The target was a Zf-HC2 domain-containing protein from a Betaproteobacteria bacterium, with the sequence: MKLKLTCKEAGRLISEGLDRKLSLPQRIALRLHLTICDACTRINAQFRFLRRAALRYPGPERDGGES

The starting antibody Fv, numbered sequentially along its heavy chain (HC) and light chain (LC), was: VH: EVQLVESGGGLVQPGGSLRLSCAASGYISDDYSIHWVRQAPGKGLEWIGGIDIEYGSTIFSPKFKGRFTISADTSKNTAYLQMNSLRAEDTAVYYCARLDFTKGFDYWGQGTLVTVSS VL: DIQMTQSPSSLSASVGDRVTITCRASSSVSSVPVHWYQQKPGKAPKLLIYSTSNLQSGVPSRFSGSRSGTDFTLTISSLQPEDFATYYCQQISLDNLPITFGQGTKVEIK

In silico complex, binder last:
Amino acid sequence: MKLKLTCKEAGRLISEGLDRKLSLPQRIALRLHLTICDACTRINAQFRFLRRAALRYPGPERDGGES
Amino acid sequence: EVQLVESGGGLVQPGGSLRLSCAASGYISDDYSIHWVRQAPGKGLEWIGGIDIEYGSTIFSPKFKGRFTISADTSKNTAYLQMNSLRAEDTAVYYCARLDFTKGFDYWGQGTLVTVSS
Amino acid sequence: DIQMTQSPSSLSASVGDRVTITCRASSSVSSVPVHWYQQKPGKAPKLLIYSTSNLQSGVPSRFSGSRSGTDFTLTISSLQPEDFATYYCQQISLDNLPITFGQGTKVEIK
Repeated sequence: MKLKLTCKEAGRLISEGLDRKLSLPQRIALRLHLTICDACTRINAQFRFLRRAALRYPGPERDGGES
Repeated sequence: EVQLVESGGGLVQPGGSLRLSCAASGYISDDYSIHWVRQAPGKGLEWIGGIDIEYGSTIFSPKFKGRFTISADTSKNTAYLQMNSLRAEDTAVYYCARLDFTKGFDYWGQGTLVTVSS
Repeated sequence: DIQMTQSPSSLSASVGDRVTITCRASSSVSSVPVHWYQQKPGKAPKLLIYSTSNLQSGVPSRFSGSRSGTDFTLTISSLQPEDFATYYCQQISLDNLPITFGQGTKVEIK
């Protein structure tokens, strides 16, 4: 198994990881890359921040009677 | 609190098979995985492989892939190590341990002894 | 595969001594943090130091970790009777063996 990622490969994994759980080898490889690449670490933090912001955006308001 | 308890060790003949269990309690997070590490008598620590119990994704040392498999039962929060075609050199204490990607192996079980002998 | 090279393999020391154990990583470019474990006979390993220099909860401050290049060092500033044990370093490697331990350093009473 190869754990060395390019920044392009790391970026793809960061994006995929926003929507689904990465495989265990992918998570280990990404974490290794993030320990040595400050740019990808900043990109990962930015994407996670933006994802959390998007999830807090209110969708169409539900009728108040569902409770 | 996190607790890991191994079971299933014992005496087995060469060529035999054995399944070890690692029951995890207090383990609630998708940031951790459960790994098997063995230690032959008088020797150092040797990593075998690991699993994310919830999703079943595994990672293996190339040395053990093929003879050993790792699986999980999510409903029991338990990981398993299936060992086949056992040899005398597989005699060791087998530990399970939780991998925290930031801290390494922060919780360990007590270990279970596997003895492969005629 | 290239492994963590741990030295010395054993040492003898007296209570109160300063003890230094070194692990050398296989790659100078990895910058990957190293974790340290203590193991006493018949017991499971116990995490001491994580991410090169951080003490795990409950670990006495006489233990410290540091790095210079690819050399990682565990130091016990004043050896105590309970510190006689075997010590292991551990790294997640960029090579094809993703998790590796050093071979161990046994610290014995002189």

All structures and binding changes described here were computed predictions, not measurements.

Introducing LC Ile92Gly gave looser predicted binding, and the starting design remained the baseline. The isoleucine, in CDR-L3, had packed against target Leu32, whereas the variant could not be placed reliably. Glycine removes the side chain and frees the backbone, either of which could have unsettled this hydrophobic contact.

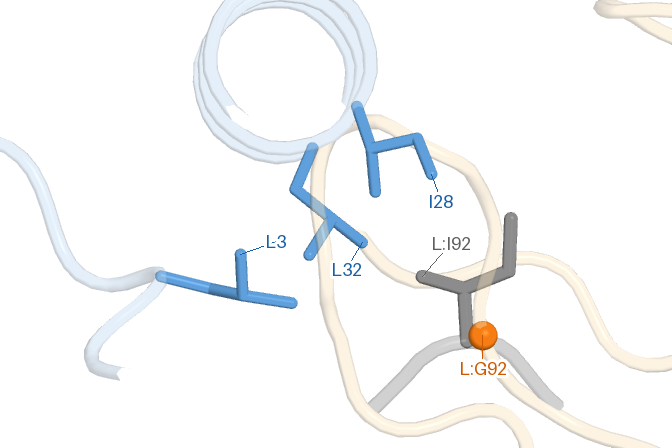
LC Ile92Gly, laid onto the earlier pose, with the old side chain gray, the new residue orange and target Leu3, Ile28 and Leu32 blue. Only one of the repeated predictions is pictured each time, with dashes for its possible hydrogen bonds; the text counts only contacts that most of the models share.

HC Tyr55Phe with LC Leu94Gln made the binder a stronger predicted partner, and both mutations were kept. In CDR-H2, the ring still lay against target Lys21 without its hydroxyl. In CDR-L3, glutamine preserved the leucine's contact with target Leu32 and also reached Lys4. A long polar side chain may suit that boundary between hydrophobic and charged surface, though neither mutation was tested alone.

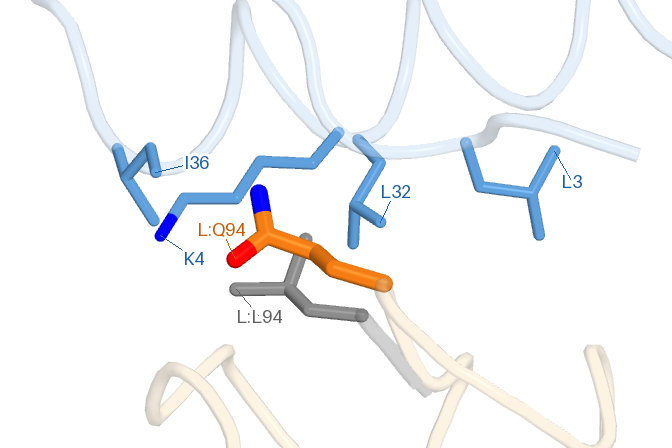
LC Leu94Gln beside target Leu3, Lys4, Leu32 and Ile36.

LC Pro98Met was expected to raise affinity, and it joined the baseline. The proline had rested on target Met1 and Leu3, while the methionine made no lasting contact. Its neighbor LC Leu97, however, now packed against target Pro25 and Ala29. Removing the proline's backbone constraint probably let CDR-L3 settle differently.

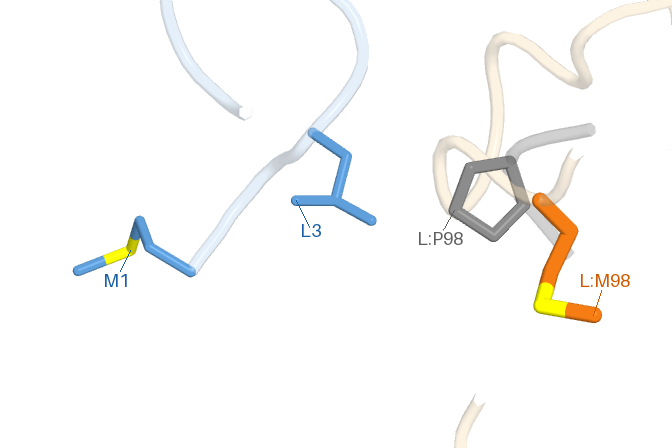
LC Pro98Met with target Met1 and Leu3.

With HC Ser33Thr and HC Phe101Trp, predicted binding was much poorer. The CDR-H1 serine had sat against target Leu24, and the CDR-H3 phenylalanine against target Leu24, Ile28 and Arg31. No dependable pose emerged for the variant. Both replacements add bulk near the same leucine, so crowding was a plausible cause.

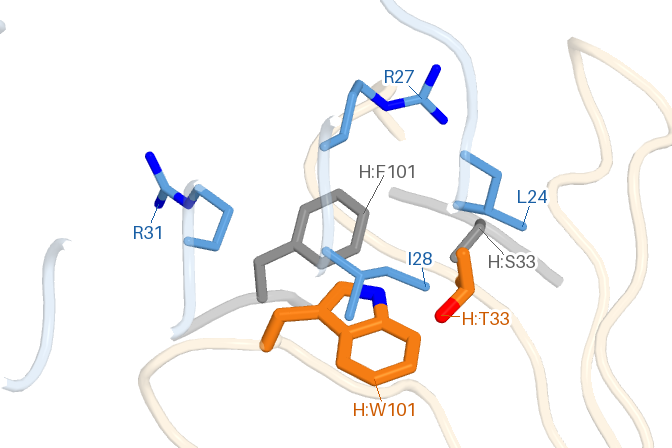
HC Phe101Trp and HC Ser33Thr near target Leu24, Arg27, Ile28 and Arg31.

The variant carrying HC Ser57Arg and HC Phe101Asn was predicted to bind far less strongly than the baseline. Ser57, in CDR-H2, had packed on target Ser23 and Leu24 and hydrogen-bonded to the Leu24 backbone. The new complex was too uncertain to interpret. Arginine brought a long cation toward an already basic surface, and asparagine gave up the ring that covered the target helix; either could have been responsible.

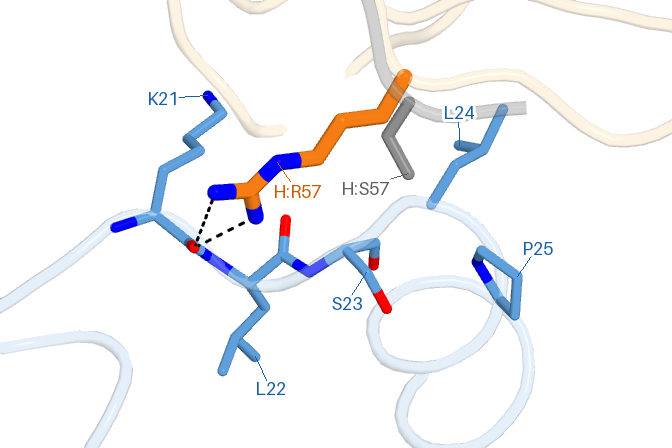
HC Ser57Arg beside target Lys21 through Pro25.

Introducing LC Leu97Met loosened predicted binding, so leucine stayed. The side chain left target Pro25 and Ala29 and lay against target Met1 and Leu3 instead. Methionine apparently gained too little at the N-terminus to repay what it had lost on the helix.

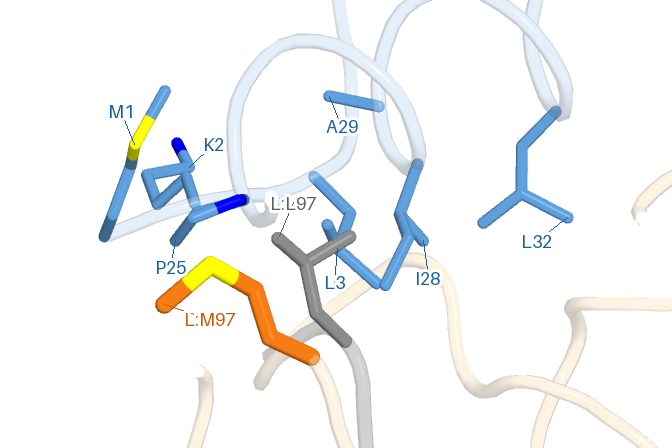
LC Leu97Met among target Met1, Leu3, Pro25 and Ala29.

Together, HC Asp30Trp, LC Ser31Phe and LC Ile92Leu rendered the modelled binder much weaker. Asp30, in CDR-H1, had packed and formed a salt bridge with target Lys21, and made a backbone hydrogen bond to target Arg27. LC Ser31, in CDR-L1, had grazed target Ile36, and LC Ile92 had packed on target Ile28 and Leu32. The variant found no convincing pose. Losing the charge pair was an obvious suspect, but the added bulk and altered branching could also have mattered.

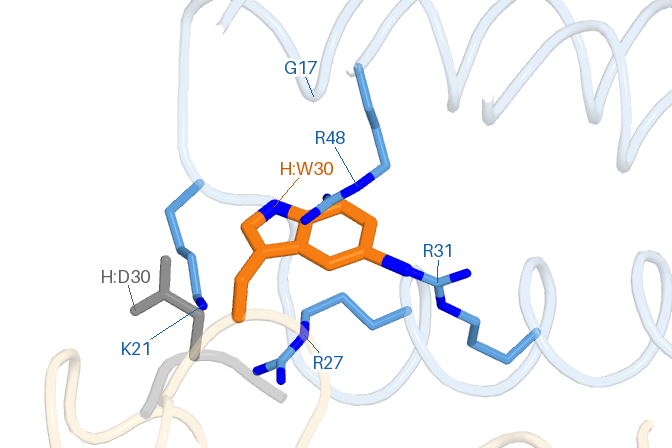
HC Asp30Trp near target Lys21, Arg27 and Arg31.

HC Ser57Asn, HC Thr58Ser and LC Ser30Asp were expected to lower affinity, and were dropped. Asn57 retained the serine's packing and its hydrogen bond to the target Leu24 backbone, and HC position 58 still only skimmed target Leu24 and Pro25. LC Asp30 brushed target Lys4, where serine had made no stable contact. The one loss was nearby, as HC Ile59 came away from target Pro25, perhaps reflecting a small shift of CDR-H2.

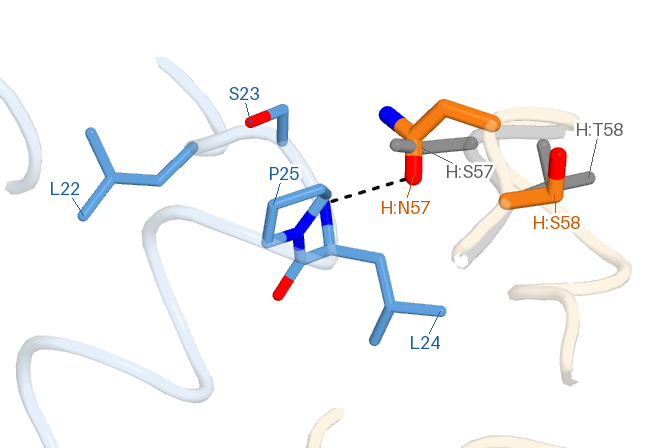
HC Ser57Asn and HC Thr58Ser beside target Leu22, Ser23, Leu24 and Pro25.

When HC Glu54Ser, HC Leu99Gln and HC Thr102Ser were made, binding was predicted to be far poorer. The original residues had only lightly touched target Lys21, Ile28 and Arg31, respectively, yet the variant had no trustworthy pose. Such marginal contacts did not explain the size of the loss. Glu54 may have supplied useful negative charge, or the other two may have supported CDR-H3.

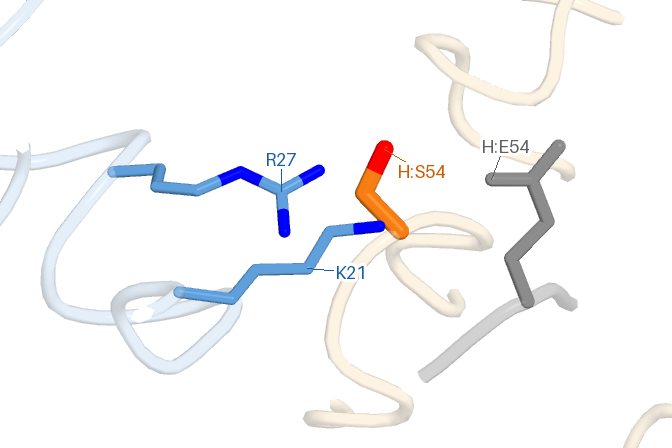
HC Glu54Ser, laid onto the earlier pose, with target Lys21 and Arg27.

The HC Ile51Leu and HC Asp52Tyr variant bound much less strongly in the prediction. Ile51 had scarcely reached target Leu24, but Asp52 had formed salt bridges with target Lys21 and Arg27. The variant could not be docked with confidence. Putting a bulky neutral ring in place of that carboxylate seemed the likelier cause, although the mutations were not separated.

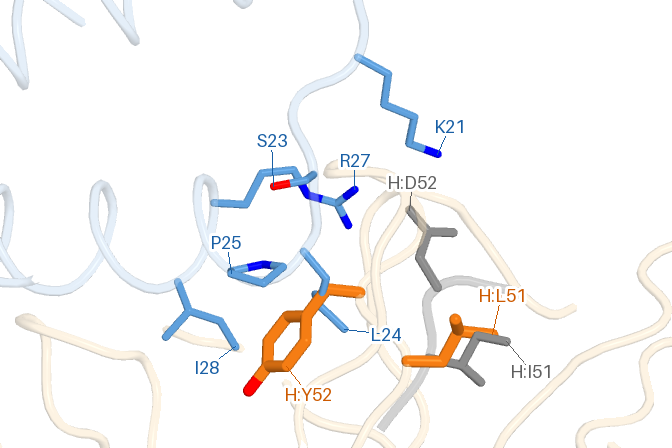
HC Asp52Tyr and HC Ile51Leu, laid onto the earlier pose, near target Lys21, Leu24 and Arg27.

Introducing HC Ile59Met and LC Ser31Lys left predicted binding about level, and the baseline stood. Methionine kept the isoleucine's contacts with target Leu24 and Ile28 but lost Pro25, while lysine, like serine, merely grazed target Ile36. A flexible hydrophobic side chain seemed adequate at this CDR-H2 position.

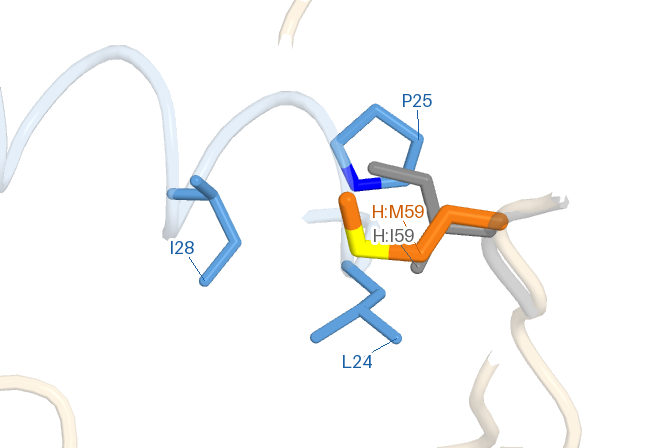
HC Ile59Met against target Leu24, Pro25 and Ile28.

LC Ile92Thr left the binder about equally potent in the model and was not adopted. Threonine lost contact with target Ile28 but held on to Leu32. Set beside the glycine result, this suggested that a β-branched side chain reaching target Leu32 was enough in this background.

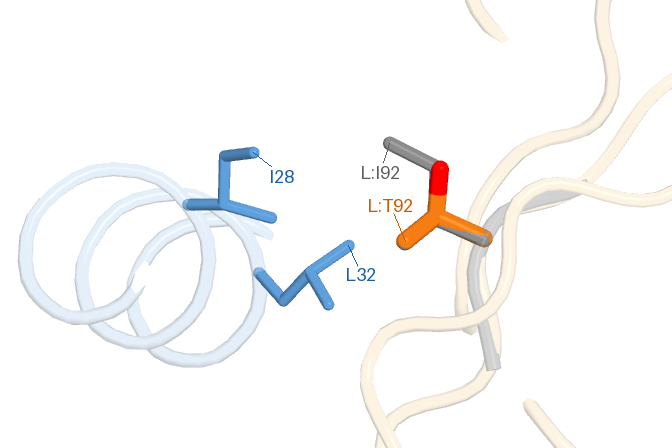
LC Ile92Thr with target Ile28 and Leu32.

HC Phe55Gly, HC Ile59Trp and LC Ser93Arg were expected to reduce affinity. Glycine all but abandoned the packing on target Lys21. Tryptophan kept the isoleucine's partners and added target Leu3, LC Leu97 picked up target Ile28, and LC position 93 remained in glancing contact with target Leu32. The extra packing apparently could not offset the missing ring, the added positive charge or some strain from the tryptophan.

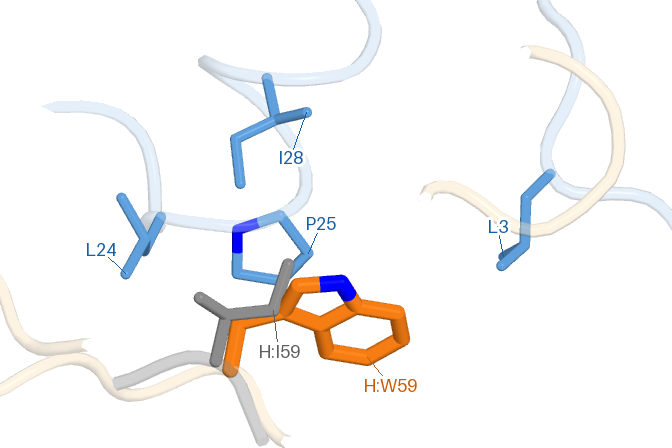
HC Ile59Trp against target Leu3, Leu24, Pro25 and Ile28.

With LC Ser28Ile, LC Ser31Lys and LC Leu97Asp, predicted binding was better, and all three entered the baseline. Asp97 gave up the leucine's packing on target Pro25 and Ala29, lay against target Met1 and Lys2, and hydrogen-bonded to the target Leu3 backbone. Unlike the earlier methionine, a carboxylate can accept a hydrogen bond from an exposed main chain readily, which may have made the move worthwhile. LC Lys31 now packed properly on target Ile36, and HC Ile59 gained target Met1. LC position 28 made no persistent contact before or after.

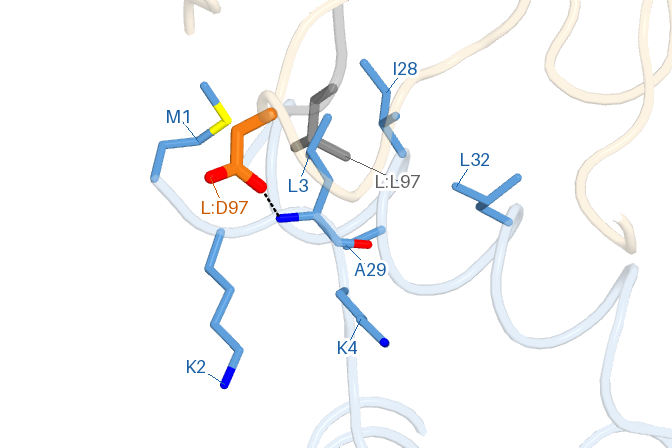
LC Leu97Asp among target Met1, Lys2, Leu3, Lys4 and Ala29.

The LC Val29Asp variant was predicted to bind more strongly and became the baseline. Neither valine nor aspartate held a steady contact from this CDR-L1 position, so the contacts offered no explanation. Longer-range attraction to the basic target, perhaps its Lys4, or a change in loop shape was possible.

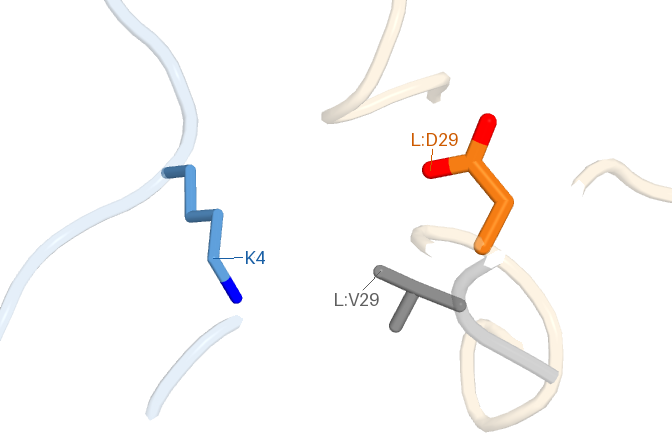
LC Val29Asp and target Lys4.

Introducing LC Gln94Met left predicted binding essentially steady, so glutamine was retained. Methionine added target Leu3 and Ile36 to the existing contacts with Lys4 and Leu32, and LC Ile28 reached target Lys4. Meanwhile HC Phe101 moved off target Leu24 and Ile28 and onto Leu32. The gains under one chain may have been cancelled by losses under the other.

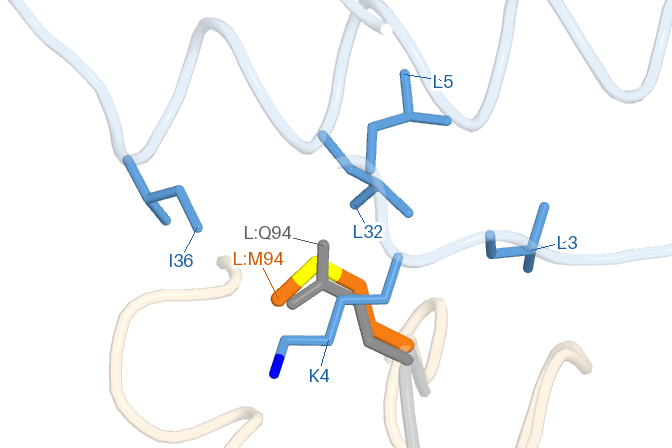
LC Gln94Met near target Leu3, Lys4, Leu32 and Ile36.

The reversion LC Asp97Leu weakened the binder in the prediction, and aspartate stayed. Leucine returned to target Pro25 and Ala29, giving up target Met1 and the hydrogen bond to the Leu3 backbone. LC Val32 and LC Gln94 both lost target Leu32, although HC Asp30 regained its backbone hydrogen bond to target Arg27. This single mutation showed that aspartate was favored here in its own right, probably because it anchored the target's N-terminus.

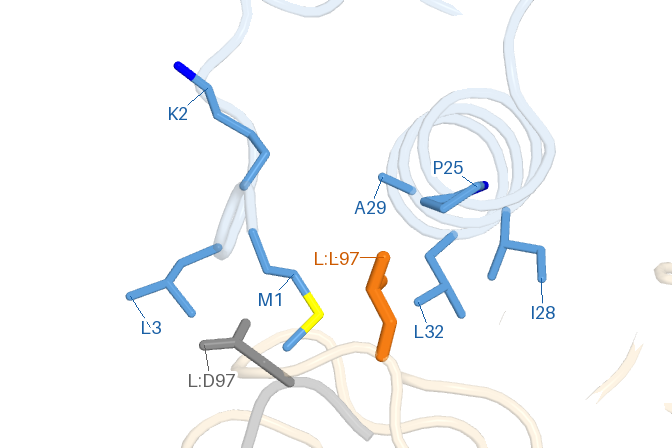
LC Asp97Leu among target Met1, Leu3, Pro25 and Ala29.

HC Ile59Thr with LC Ile92Thr was expected to lower affinity sharply. HC Ile59 had covered target Met1, Leu24, Pro25 and Ile28, and LC Ile92 had covered target Ile28 and Leu32; the variant yielded no reliable pose. Since LC Thr92 had been tolerated in an earlier background, suspicion fell on HC Thr59, or on withdrawing hydrophobic cover from target Ile28 from both chains at once.

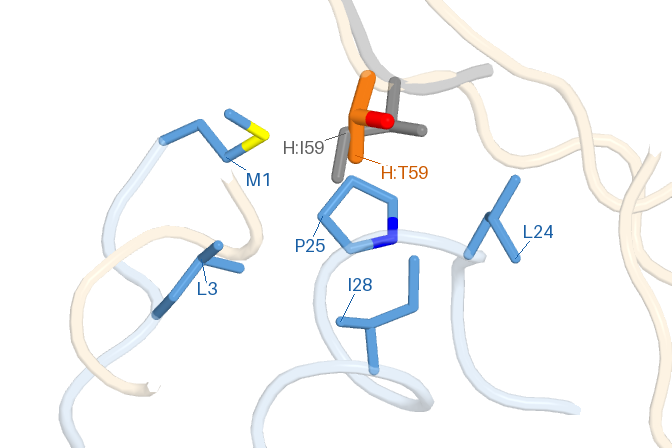
HC Ile59Thr, laid onto the earlier pose, with target Met1, Leu3, Leu24, Pro25 and Ile28.

The best design overall carried HC Tyr55Phe and LC Ser28Ile, Val29Asp, Ser31Lys, Leu94Gln, Leu97Asp and Pro98Met. It was predicted to bind far better than the start, with moderate confidence in the modelled interface. Its sequence was: VH: EVQLVESGGGLVQPGGSLRLSCAASGYISDDYSIHWVRQAPGKGLEWIGGIDIEFGSTIFSPKFKGRFTISADTSKNTAYLQMNSLRAEDTAVYYCARLDFTKGFDYWGQGTLVTVSS VL: DIQMTQSPSSLSASVGDRVTITCRASSIDSKVPVHWYQQKPGKAPKLLIYSTSNLQSGVPSRFSGSRSGTDFTLTISSLQPEDFATYYCQQISQDNDMITFGQGTKVEIK

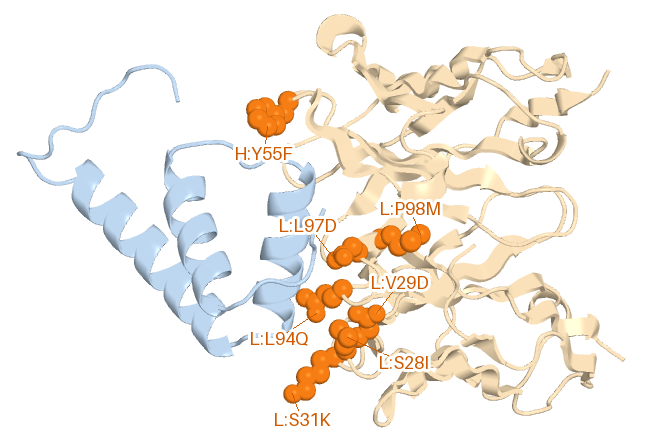
The final complex, with the target pale blue, the binder pale orange and the side chains that differ from the start as orange spheres.

The predictions favored hydrophobic cover over the helical face formed by target Leu24, Ile28 and Leu32. That meant phenylalanine at HC 101, a sizeable nonpolar residue at HC 59 and a β-branched one at LC 92, with small serines at HC 33 and HC 57, the latter hydrogen-bonding to the target Leu24 backbone. Along the basic edge they favored carboxylates, with HC Asp52 pairing with target Lys21 and Arg27 and HC Asp31 with target Arg31, plus a ring at HC 55 against target Lys21. At the target's N-terminus they favored a hydrogen-bond acceptor, aspartate, at LC 97. Methionine did better than proline at LC 98, and aspartate better than valine at LC 29, both apparently indirectly. Glutamine or methionine served at LC 94, and LC Lys31, Val32 and Pro33 completed the packing on target Ile36, Leu32 and Thr35, respectively.

The models disfavored glycine at LC 92, and leucine or methionine in place of the LC 97 aspartate. On less direct evidence, from combined mutations, they also argued against removing the acidic residues at HC 30, 52 and 54, crowding target Leu24 from HC 33, 57 or 101, and making HC 59 or HC 101 small and polar. Extra contacts alone did not ensure better predicted binding.